Target, an HPr family phosphocarrier protein from Sporolactobacillaceae: MKNIVSFNFPIRDFTLEKLIDFYFICSQSGQNVYLYKDGKTCRIERMTELIAFTLTSVEERLLVVVEGEQAKDTLKRIIQKMYVNRQDAHVI

Starting design, a minibinder of 68 residues: SKKRYFVNLEEFKTKEDVERYLIELFEKTGMLNPHKLEMLKEFKKEMSFEDLKEIAKHVVEKINELQQ

The site is a largely helical face of the target, where the nonpolar L16, I51, A52 and L55 lie alongside the polar R46, T48, E49 and T56. The binder meets it mainly with helices 2 and 3. All structures and binding effects here are computed, not measured. Each variant is made from, and compared with, the best design so far, called the reference.

Q: Any binding benefit from H58→F?

A: Yes, a predicted benefit, and this variant becomes the reference. On helix 3, histidine touches target T48, E49 and A52. Phenylalanine keeps the first two and trades A52 for R46, and its larger, nonpolar ring may cover the carbon-rich parts of these side chains better. Binder K62 also gains a salt bridge to target E49 and contact with F53, while helix 2 loses some packing against target I11 and T54.

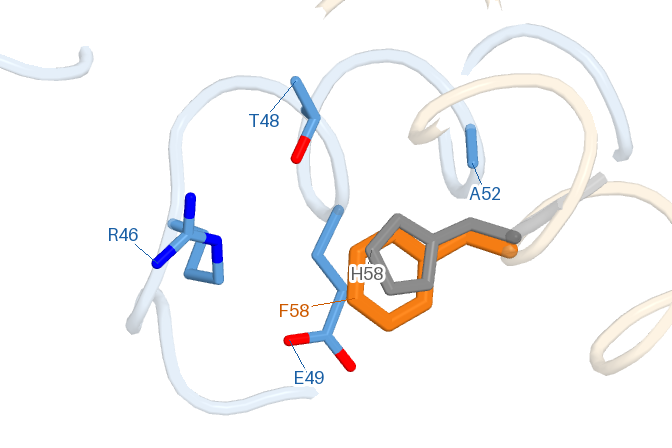
H58→F beside target R46, T48, E49 and A52, with the old side chain gray, the new one orange and target residues blue. The close-ups each come from a single predicted structure, whose polar contacts are dashed; the discussion ignores those that don't recur across predictions.

Q: What happens to binding if we go with M31→L?

A: Nothing really; predicted binding is roughly unchanged, so M31 stays. This loop methionine rests against target T56, and leucine reaches target V58 as well. Either nonpolar side chain seems adequate here.

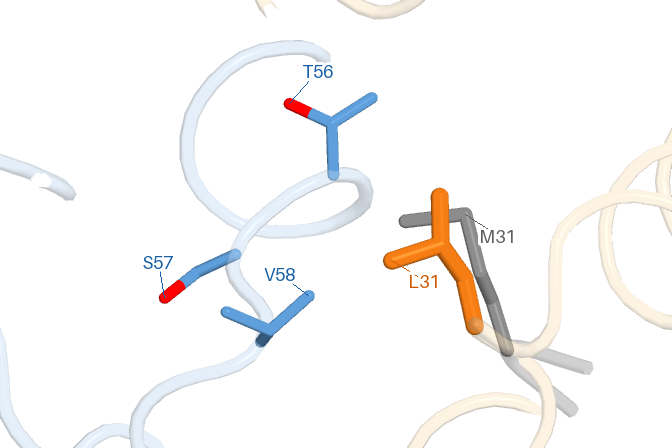
M31→L near target T56, S57 and V58.

Q: What's the binding verdict on F43→E/D51→Q/V59→F?

A: Unfavorable: much weaker predicted binding. In the reference, F43 covers target L16, I51 and L55, D51 meets target T48, and V59 fits against target A52, L55 and T56. The variant cannot be placed reliably, so its contacts are unknown. A charge in a nonpolar patch or crowding at position 59 could be responsible, but no substitution is isolated.

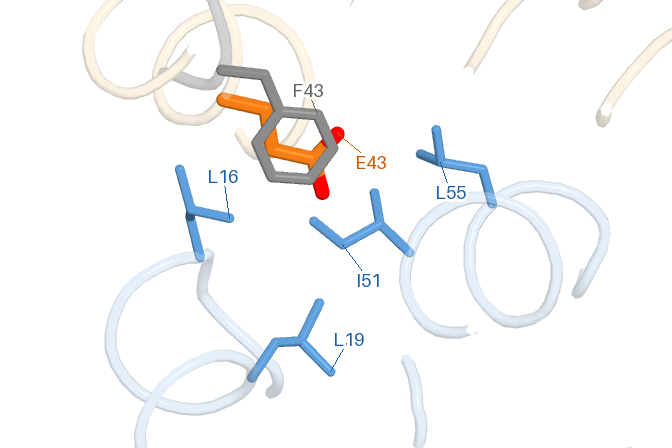
F43→E with target L16, L19, I51 and L55.

Q: Quick question: does V59→I/K62→Q/L66→M make the binder bind the target better?

A: No, modelled binding stays about the same. Along helix 3, isoleucine keeps valine's contacts with target A52, L55 and T56. Glutamine gives up the salt bridge to target E49 and contact with F53, but hydrogen bonds to target K37. Methionine settles against target T56 and V58, whereas leucine only grazes the surface. Binder F58 loses target R46, and these gains and losses may cancel.

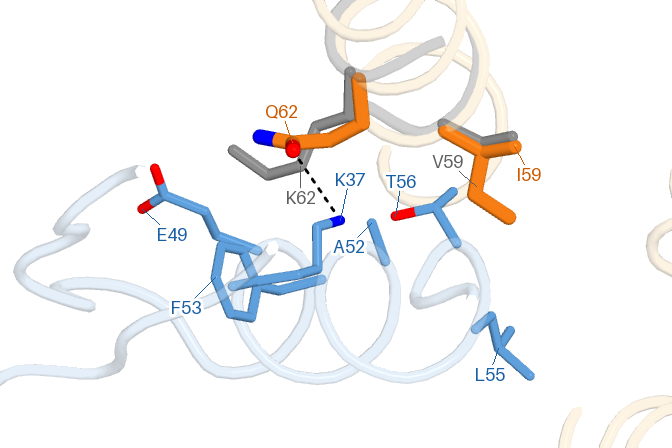
K62→Q and V59→I among target K37, E49, A52, F53, L55 and T56.

Q: Could you tell me whether the T29→V variant loses or gains affinity relative to the reference?

A: Neither gain nor loss is predicted. This helix 1 position has no lasting contact with the target as either residue, which probably explains why exchanging a hydroxyl for a methyl matters little.

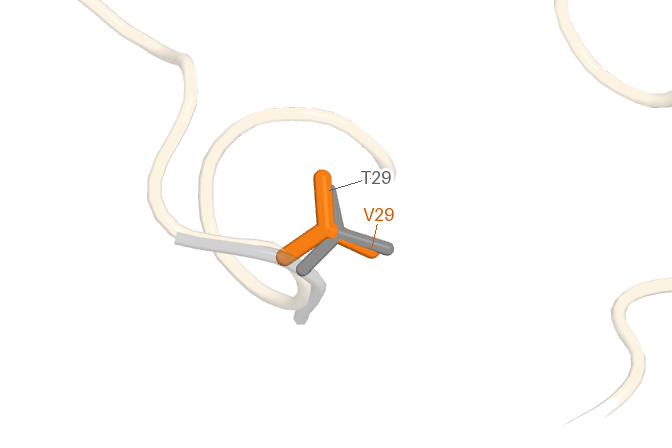
T29→V, with no target residue close enough to draw.

Q: Any binding benefit from F26→V?

A: Yes, a computed benefit, and V26 joins F58 in the reference. From helix 1, phenylalanine leans on target L55, which valine hardly reaches. However, binder L40 now meets L55, and binder M39 gains target L16 and L19, although binder E42 loses its hydrogen bond to the L16 backbone. Removing the bulky ring may let helix 2 settle more snugly onto these leucines.

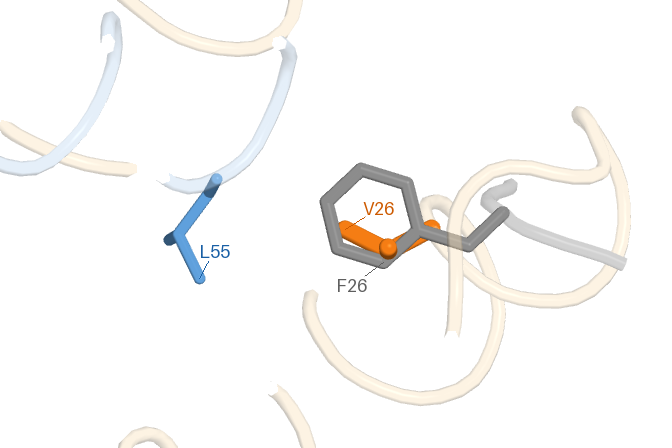
F26→V near target L55.

Q: What happens to binding if we go with K62→N?

A: It is expected to stay roughly unchanged, and the reference keeps K62. Lysine lies along target A52, F53 and T56. The shorter asparagine touches only T56 but hydrogen bonds to it, perhaps making up for the lost surface.

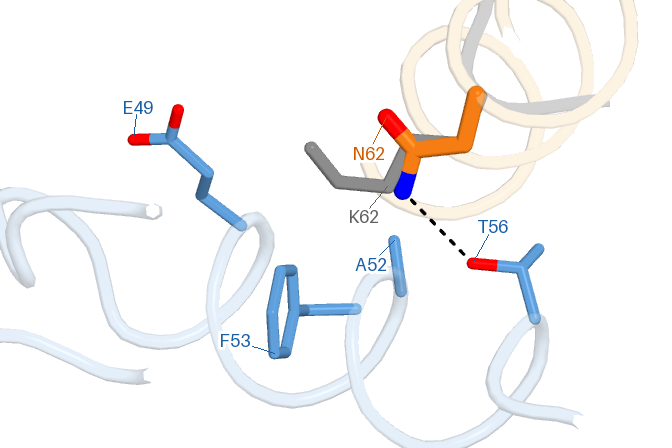
K62→N with target E49, A52, F53 and T56.

Q: What's the binding verdict on E46→R?

A: Indifferent: no real change is predicted. Both side chains touch target L16 from helix 2. That contact presumably uses their carbon stems, leaving the sign of the charge unimportant.

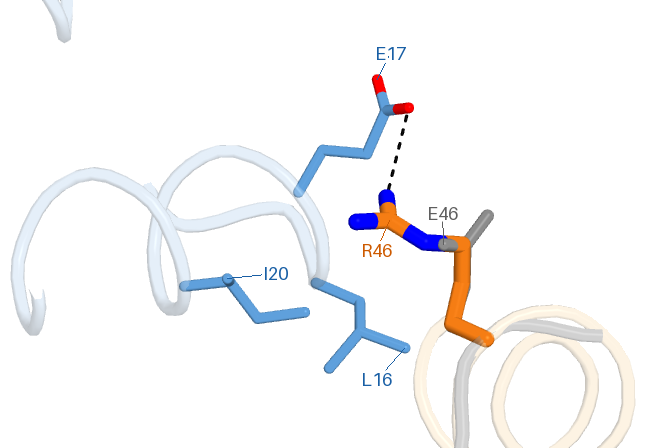
E46→R beside target L16, E17 and I20.

Q: Does Y21→F/L52→V/K57→E make the binder bind the target better?

A: No, computed binding stays about the same. Position 21 on helix 1 and positions 52 and 57 on helix 3 make no consistent contact with the target before or after, so even the charge reversal seems to go unnoticed.

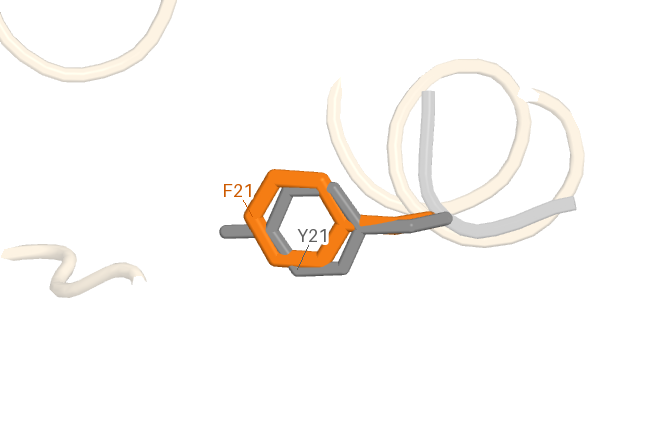
Y21→F, with no target residue near enough to show.

Q: Does the M31→Y/F43→V/I55→N variant lose or gain affinity relative to the reference?

A: It loses predicted affinity. Tyrosine adds target V58 to the loop's T56 contact, while valine keeps target L16 and I51 but loses L55. On helix 3, asparagine retains isoleucine's contacts with target T48 and I51 and adds a hydrogen bond to the A52 backbone. Binder I63 also gains target T56. Burying a polar amide beside target I51 may cost more than that bond repays, though the three effects cannot be separated.

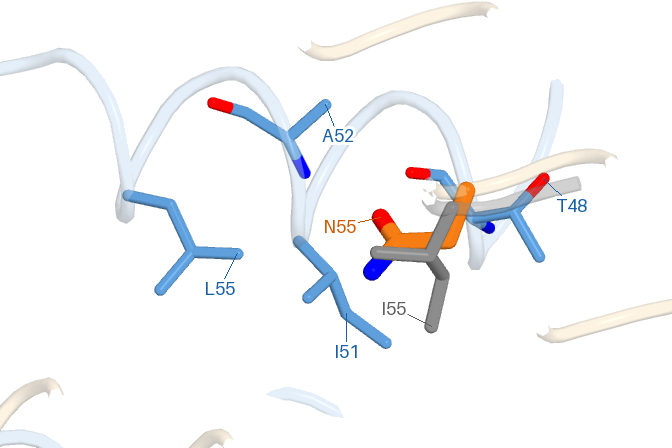
I55→N among target T48, I51, A52 and L55.

Q: Any binding benefit from L40→G?

A: None. It's a major predicted liability. Leucine presses against target L55, whereas glycine holds no stable contact, and the binder sits differently on the target. Glycine removes a nonpolar side chain and tends to destabilize helices, so both the interface and helix 2 may suffer.

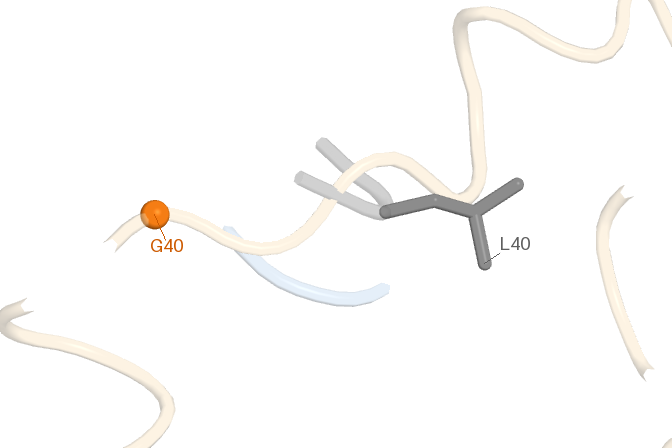
L40→G, with the old binder laid onto the new pose and no target residue close enough to draw.

Q: What happens to binding if we go with F43→H?

A: Modelled binding gets much weaker. Histidine keeps target L16 but leaves I51 and L55 for E17. Binder M31 loses target T56, and binder H35 loses target I11 and R12, although binder K36 gains a hydrogen bond to the backbone of target F14. A polar ring appears poorly suited to this hydrophobic patch.

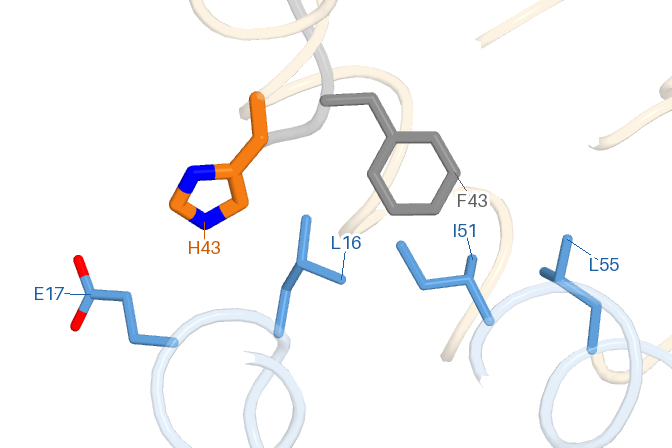
F43→H with target L16, E17, I51 and L55.

Q: What's the binding verdict on D51→Y?

A: Unfavorable: far weaker binding is predicted. Tyrosine keeps aspartate's contact from helix 3 to target T48 and adds target M47. Yet binder M39 loses target L16 and L19, and binder E54 no longer nestles against target R46. The large ring may shift the binder, gaining a local contact at the expense of others.

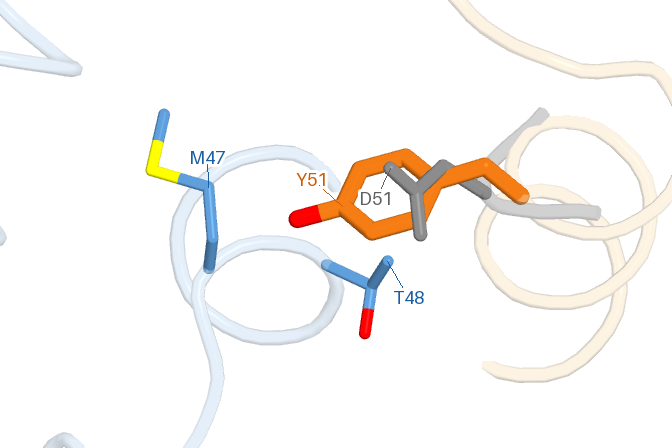
D51→Y beside target M47 and T48.

Q: Quick question: does E46→R/M47→K/K62→R make the binder bind better?

A: No, predicted binding stays about the same. Binder positions 46 and 47 trade firm contacts with target L16, M47 and I51 for glancing ones around target I20. R62 hydrogen bonds to target T56 but brings its positive charge near target K37. Elsewhere, binder M39 gains target I51 and L55, F43 loses target L55, and H35 moves from target I11 and R12 to D13. The rearrangements seem to balance.

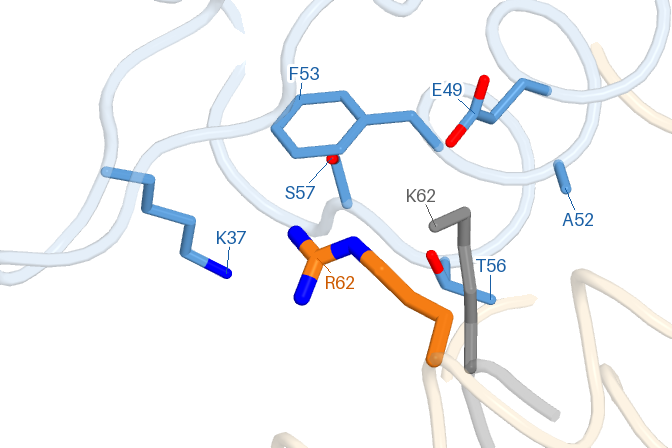
K62→R among target K37, E49, A52, F53, T56 and S57.

Q: Could you tell me whether the D51→K variant loses or gains affinity?

A: It loses a great deal of predicted affinity. Lysine still touches target T48, but as with tyrosine, binder M39 loses target L16 and L19, and binder E54 loses its packing against target R46. Two such different replacements doing similar damage suggests that aspartate's small size, negative charge or both matter. The T48 contact alone does not explain it.

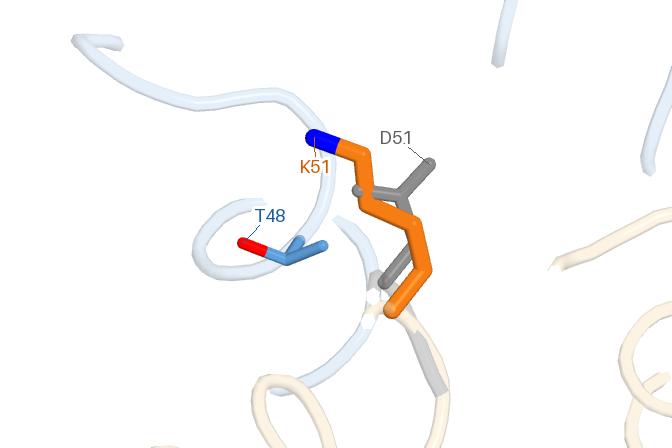
D51→K next to target T48.

Q: Any binding benefit from E42→L/F58→N/V59→L?

A: None. The set is computed to be a severe liability. Position 42 only brushes target L16 either way. Asparagine hydrogen bonds to target T48 and keeps E49 but loses R46, and leucine merely skims target A52 and T56, where valine sits closely. Binder H35 and E54 lose hydrogen bonds to target I11 and T48, respectively, and binder K62 loses target T56. Helix 3 probably seats less well, though no single substitution can be blamed.

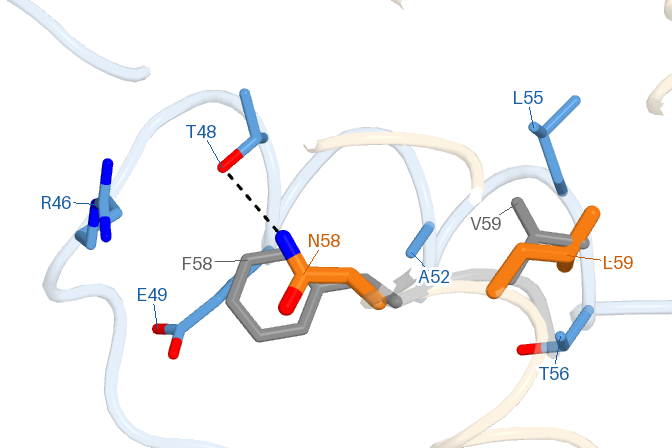
F58→N and V59→L with target R46, T48, E49, A52, L55 and T56.

Q: What happens to binding if we go with M31→L/F43→V/K62→N?

A: It is predicted to improve, and all three substitutions enter the reference. Leucine adds target V58 to T56, valine keeps target L16 and I51 while releasing L55, and asparagine trades target A52 and F53 for a hydrogen bond to T56. Binder M39 gains target T15 and L55, and binder F58 gains target A52. M31→L and K62→N are each neutral alone in earlier variants, and F43→V also appears in a losing set, so the benefit may depend on the combination. Possibly the smaller valine leaves room for M39 to cover target L55.

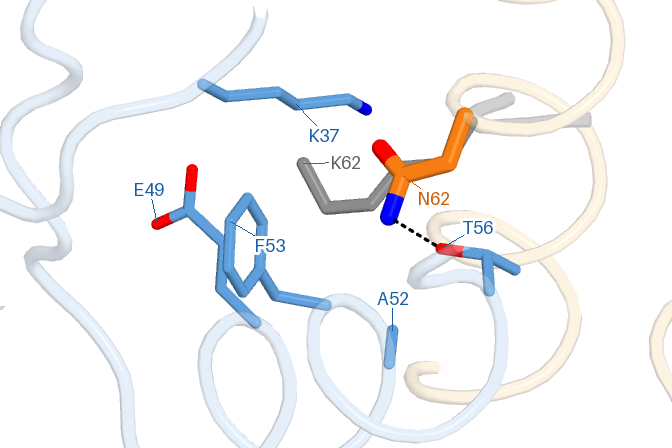
K62→N among target K37, E49, A52, F53 and T56.

The best design overall carries F26→V/M31→L/F43→V/H58→F/K62→N. It is predicted to bind far better than the starting design, and its interface is modelled with confidence.

Final sequence: SKKRYFVNLEEFKTKEDVERYLIELVEKTGLLNPHKLEMLKEVKKEMSFEDLKEIAKFVVENINELQQ

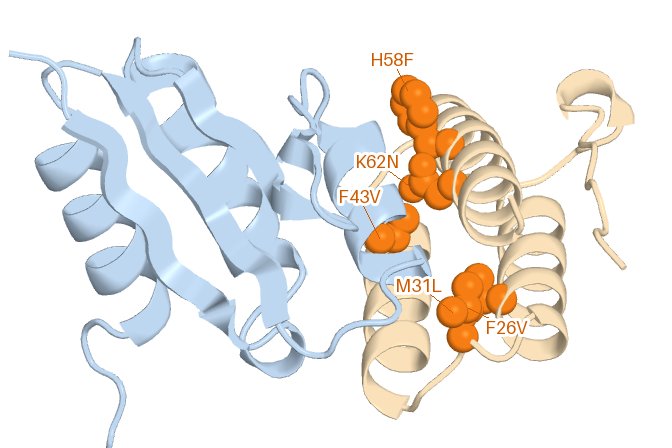
The whole final complex, with the target pale blue, the binder pale orange and side chains that differ from the start as orange spheres.

The predictions favor a binder that covers target L16, L19, I51 and L55 with nonpolar side chains from helix 2: M39, L40 and, at position 43, phenylalanine or, in suitable company, valine. Bigger is not always better, as valine outperforms phenylalanine at binder position 26. Nearby, binder H35 and K36 hydrogen bond to the target's backbone.

On helix 3, the predictions favor phenylalanine at 58 over target R46, T48 and E49, and aspartate at 51, with binder E54 forming a salt bridge to target R46. Branched nonpolar residues appear to suit binder positions 55 and 59, with isoleucine at the former and valine or isoleucine at the latter. Binder position 62 accepts several polar side chains near target T56, position 31 takes methionine or leucine, and position 46 tolerates either charge.

The clearest things to avoid in the binder are glycine at 40, histidine at 43, and tyrosine or lysine at 51. Glutamate at 43, asparagine at 55 or 58, and phenylalanine or leucine at 59 are also suspect, although each is seen only alongside other substitutions.